# Shaping a nanobody against Mini-ribonuclease 3

The target was Mini-ribonuclease 3 from Lachnospiraceae.

Target sequence: MEESVKQAAQYSPLVLAYLGDAVYELYIRERILDRGNQPVNRMHGQTVHYVKAETQAKLARYLEPGLTGEESSVFRRGRNAHANTMAKNASMIDYRFATAFEALVGYWRLSGKEERFRDLVGAGLEALEQEERQAHERKRN

Starting nanobody, numbered sequentially: QLQLVESGGGLVQAGGSMRLSCAASRNIANLAVGWHRQAPGKQRELVAKILGRTTDYADSVKGRFTISRDNTKNTVYLQMNSLKVEDTAVYYCAAHLWLSDRWYWGQGTQVTVSS

Every structure and binding outcome here was predicted by computer rather than measured.

## CDR2 and the flanking loops

Our first mutant was L51V+D101Q+W103L. The binder's L51 lay against target Y62, L63 and G66, while in CDR3, D101 grazed target R61 and W103 rested on target P65. It ranked far worse than the start, with no reliable binding arrangement. Smaller side chains at 51 and 103 may have removed useful packing, but we could not separate the swaps.

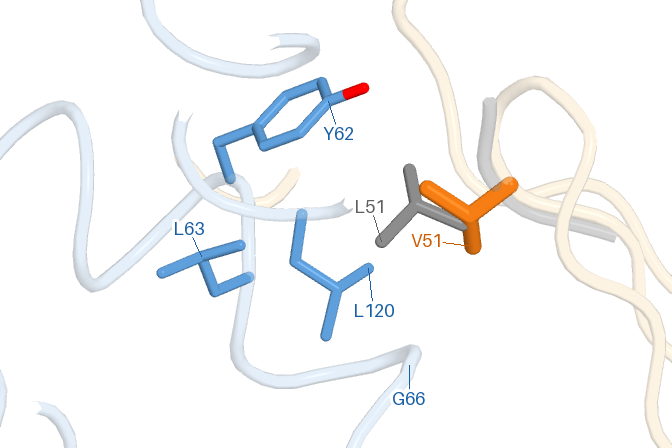
L51V overlaid on the earlier complex, with the old side chain gray, the new one orange, and target Y62, L63, G66 and L120 blue. Each close-up shows one of several predicted models, with close polar atoms joined by dashes; only those that persist from model to model count as bonds in the text.

Next came N30L+T54S. In CDR1, N30 touched target A127 and hydrogen-bonded to Q130; in CDR2, T54 brushed target R116 and L120. Predicted affinity increased, making this the incumbent, our best design so far. L30 packed against target E126 and A127 and made a backbone hydrogen bond to Y62, while S54 hydrogen-bonded to target R116 and leaned on L120. Either leucine's nonpolar surface or serine's new bond could have helped.

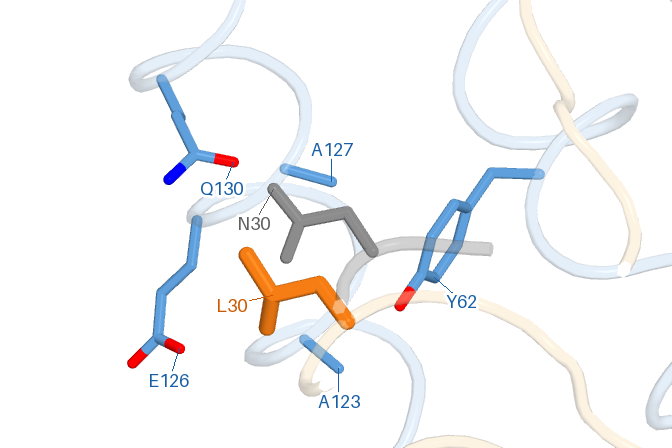
N30L beside target Y62, A123, E126, A127 and Q130.

Onto that design went G52A+R53K+S100D. The binder's G52 skimmed target A123, R53 formed a salt bridge with target D119, and S100 had no lasting partner. The mutant ranked better, and all three swaps were carried forward. A52 lightly touched target D119, L120 and A123, K53 lay against D119 without the bridge, and D100 found no steady partner either. Some packing was lost elsewhere, so the contacts did not explain the improvement.

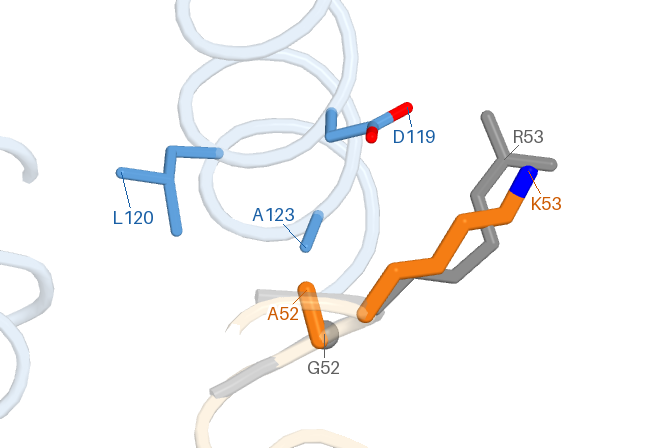
G52A+R53K near target D119, L120 and A123.

K53Y+L99Y replaced the lysine against target D119 and a CDR3 leucine against target E131. The result was a large predicted loss, and the nanobody could not be placed with confidence. Perhaps one or both rings were too bulky beside those acidic residues.

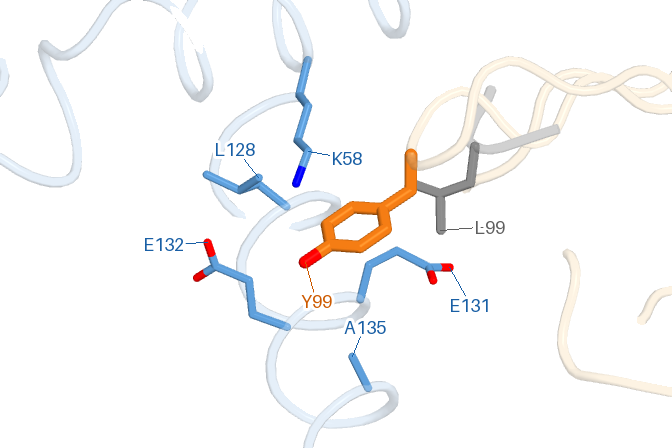
L99Y with target K58, L128, E131, E132 and A135.

## Along the helix carrying target D119

In L30I+A52D, the swaps fell on the leucine against target E126 and A127 and the alanine skimming target D119, L120 and A123. This mutant was predicted to bind much more weakly. I30 kept the backbone bond to target Y62 but lost E126, and D52 pressed on target A123. The binder's K53 gained a salt bridge to D119, while its L51 left target L120. An aspartate near acidic D119 may have been unfavorable, or isoleucine's earlier branching may have fitted poorly.

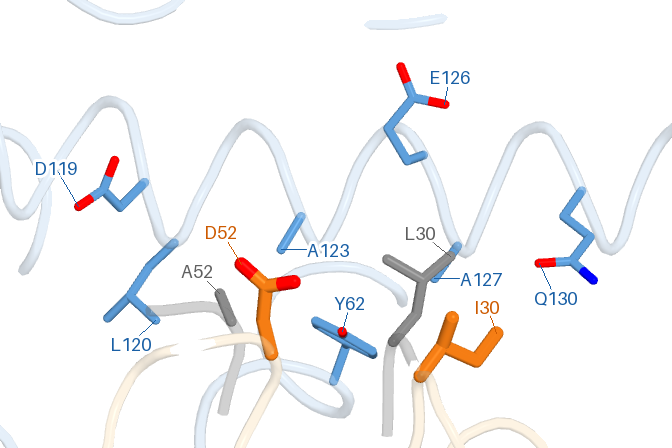
L30I+A52D facing target Y62, D119, A123, E126 and A127.

K49T+A52Y changed that same alanine along with the binder's K49, which hydrogen-bonded to the backbone of target P65 and L67. Predicted affinity decreased sharply. Y52 settled against target D119 and A123, but T49 scarcely reached P65. Threonine was probably too short to replace lysine's bonds, although the tyrosine could also have been costly.

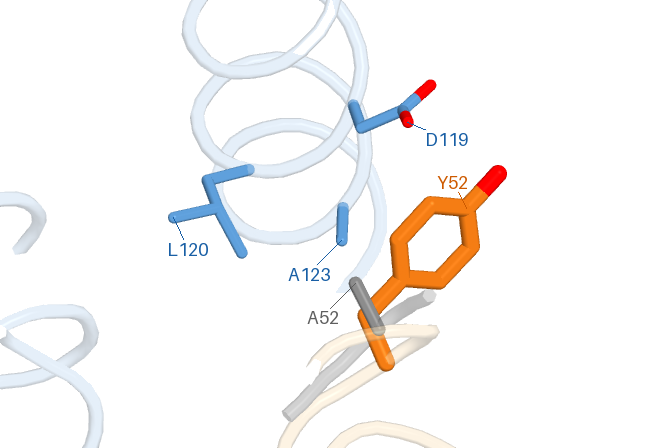
A52Y beside target D119, L120 and A123.

What about K53R alone, restoring arginine where lysine lay against target D119? Predicted binding was essentially unchanged, and the incumbent kept its lysine. The salt bridge returned, as did packing between binder K49 and target G66. Such a bridge may earn little when both charges must give up water to form it.

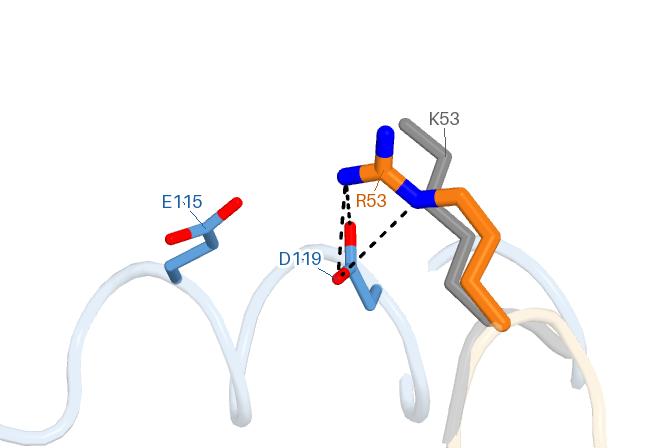
K53R with target E115 and D119.

## Around target P65 and R116

A32L enlarged a CDR1 alanine that sat on target P65. This swap was predicted to boost binding and joined the incumbent. L32 covered both target P65 and G66. Elsewhere, the binder's L30 reached target A123, its K49 met G66, and its K53 gained a backbone hydrogen bond to D119. In exchange, binder L51 lost target L63 and G66, and S54 lost its bond to target R116. Leucine plausibly filled space over the proline and glycine, whose exposed surfaces suit a nonpolar partner.

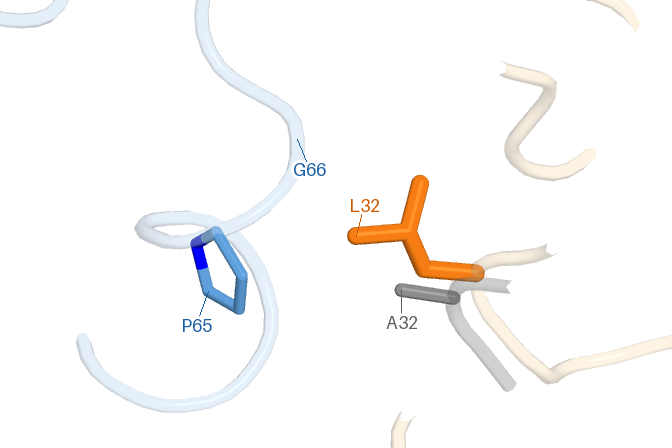
A32L next to target P65 and G66.

L51M+K53D+S54N then altered CDR2. L51 touched target Y62 and L120, both K53 and S54 hydrogen-bonded to target D119, and S54 also met L120. The mutant ranked far below the incumbent, and no dependable complex emerged. Charge repulsion between D53 and target D119 was a reasonable suspect, though it was never tested alone.

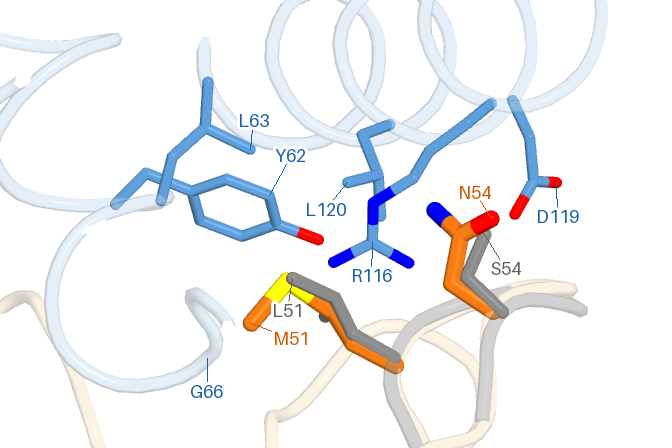
L51M+S54N overlaid on the earlier complex, near target Y62, R116, D119 and L120.

With T55Y, a threonine just within reach of target R116 became a tyrosine. This was predicted to diminish binding. The ring made no persistent contact with the target, so it apparently added bulk without packing, but the cause of the decline remained unclear.

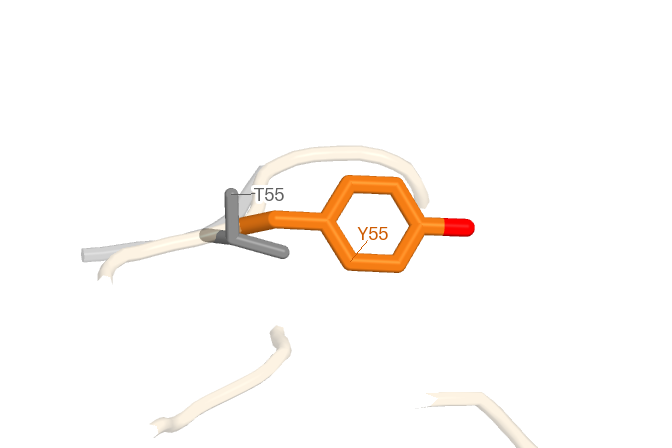
T55Y, with no target residue close enough to be drawn.

## Around target Y62 and across CDR3

K49W+W98I exchanged the lysine bonded to the backbone of target P65 and L67, and the CDR3 tryptophan lying against target K58, Y62, A127 and L128. Predicted affinity decreased steeply. W49 only rested on target G66, and the nanobody shifted. I98 found new partners in target L59, G124 and E131, but binder L30 lost its backbone bond to Y62. The new contacts apparently could not replace the lysine's bonds, the broad aromatic ring, or both.

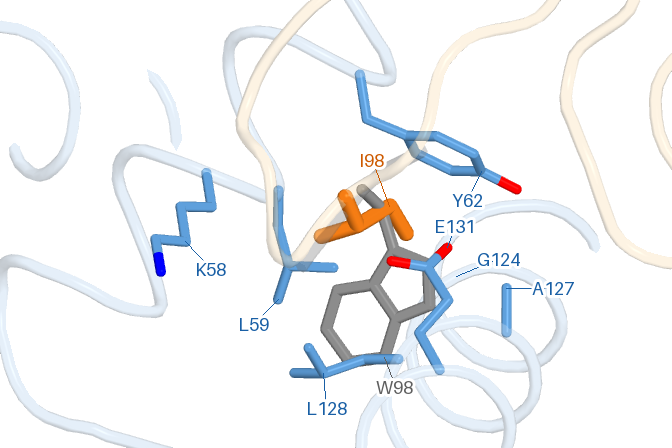
W98I, with the old binder overlaid on the new arrangement, among target K58, L59, Y62, G124, L128 and E131.

L51R put a charged side chain where leucine touched target Y62 and L120. It ranked about level with the incumbent, so leucine stayed. R51 kept both packing partners and hydrogen-bonded to Y62, including its backbone. Binder D56 gained a salt bridge to target R116, while W98 lost target K58 and K49 moved a bond from target P65 to G66. Arginine's long carbon stem probably stood in for leucine, with the other changes roughly cancelling.

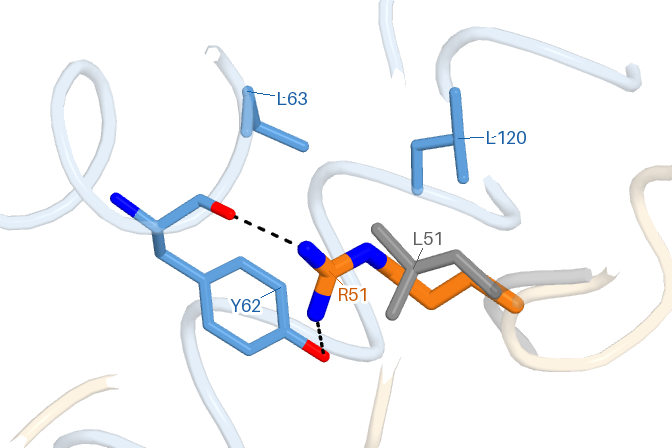
L51R beside target Y62, L63 and L120.

H96Y changed a CDR3 histidine resting on target P65. Here the nanobody was predicted to bind more weakly. Tyrosine rested on the same proline, so the contacts offered no explanation; the smaller ring may simply have fitted better.

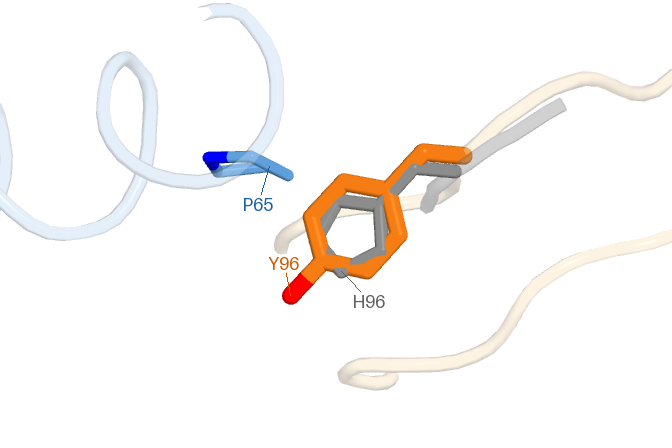
H96Y next to target P65.

In L32G+D56G+L99Y, the outgoing L32 covered target P65 and G66, D56 brushed target L67 and T68, and L99 lay on target E131. A large predicted loss followed, without a trustworthy model of the complex. Glycine removed the side chain that had helped at 32, and both glycines may have loosened their loops. L99Y had now appeared in two poorly ranked mutants, but never alone.

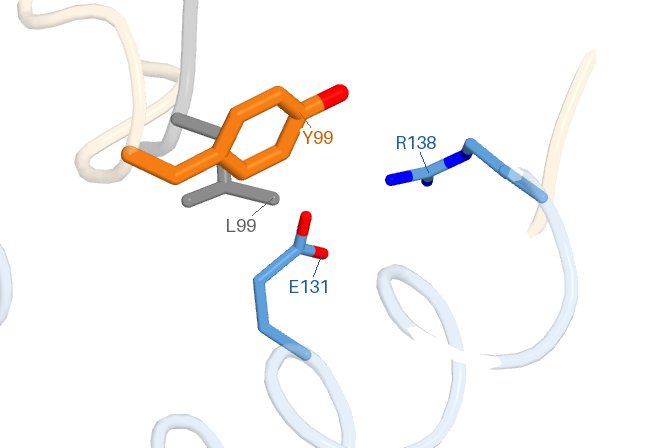
L99Y with target E131 and R138.

L30F+W98P replaced the leucine against target A123, E126 and A127 and the tryptophan spanning target K58, Y62, A127 and L128. It ranked far worse, and its position on the target was uncertain. Proline would remove a wide packing surface and constrain CDR3, while phenylalanine might crowd the target helix.

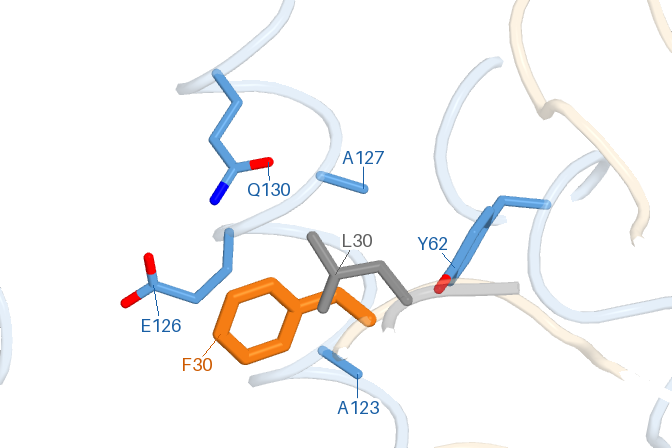
L30F facing target Y62, A123, E126, A127 and Q130.

## The whole interface

The best design overall carried N30L+A32L+G52A+R53K+T54S+S100D, ranked far better than the start, and had a confidently predicted interface.

Final sequence: QLQLVESGGGLVQAGGSMRLSCAASRNIALLLVGWHRQAPGKQRELVAKILAKSTDYADSVKGRFTISRDNTKNTVYLQMNSLKVEDTAVYYCAAHLWLDDRWYWGQGTQVTVSS

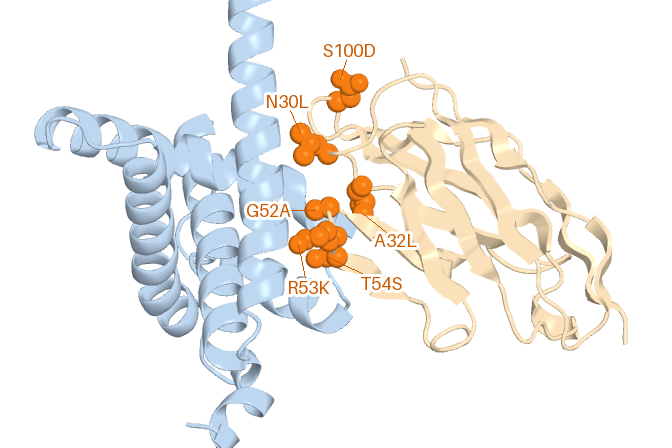
The final complex, with the target pale blue, the binder pale orange, and side chains that differ from the start as orange spheres.

So what did this target want? The predictions favored nonpolar packing across its helices, with hydrogen bonds alongside. The clearest case was leucine at binder position 32, over target P65 and G66. Leucine at 30, against target A123, E126 and A127, and serine at 54, bonded to target D119, were favored as a pair.

The preferred design also kept a long hydrogen-bond donor, K49, reaching the target backbone, and a broad aromatic, W98, against target Y62 and its neighbors. Histidine beat tyrosine at binder position 96, and L99 remained against target E131. Position 51 accepted leucine or arginine, and position 53 either lysine or arginine beside target D119.

The predictions argued against tyrosine at binder positions 55 and 96. Less certainly, since the swaps came in groups, they disfavored acidic residues near target D119, aromatics at 30 or 99, and removing the binder's L32, K49 or W98. An extra salt bridge was not in itself enough for a predicted gain.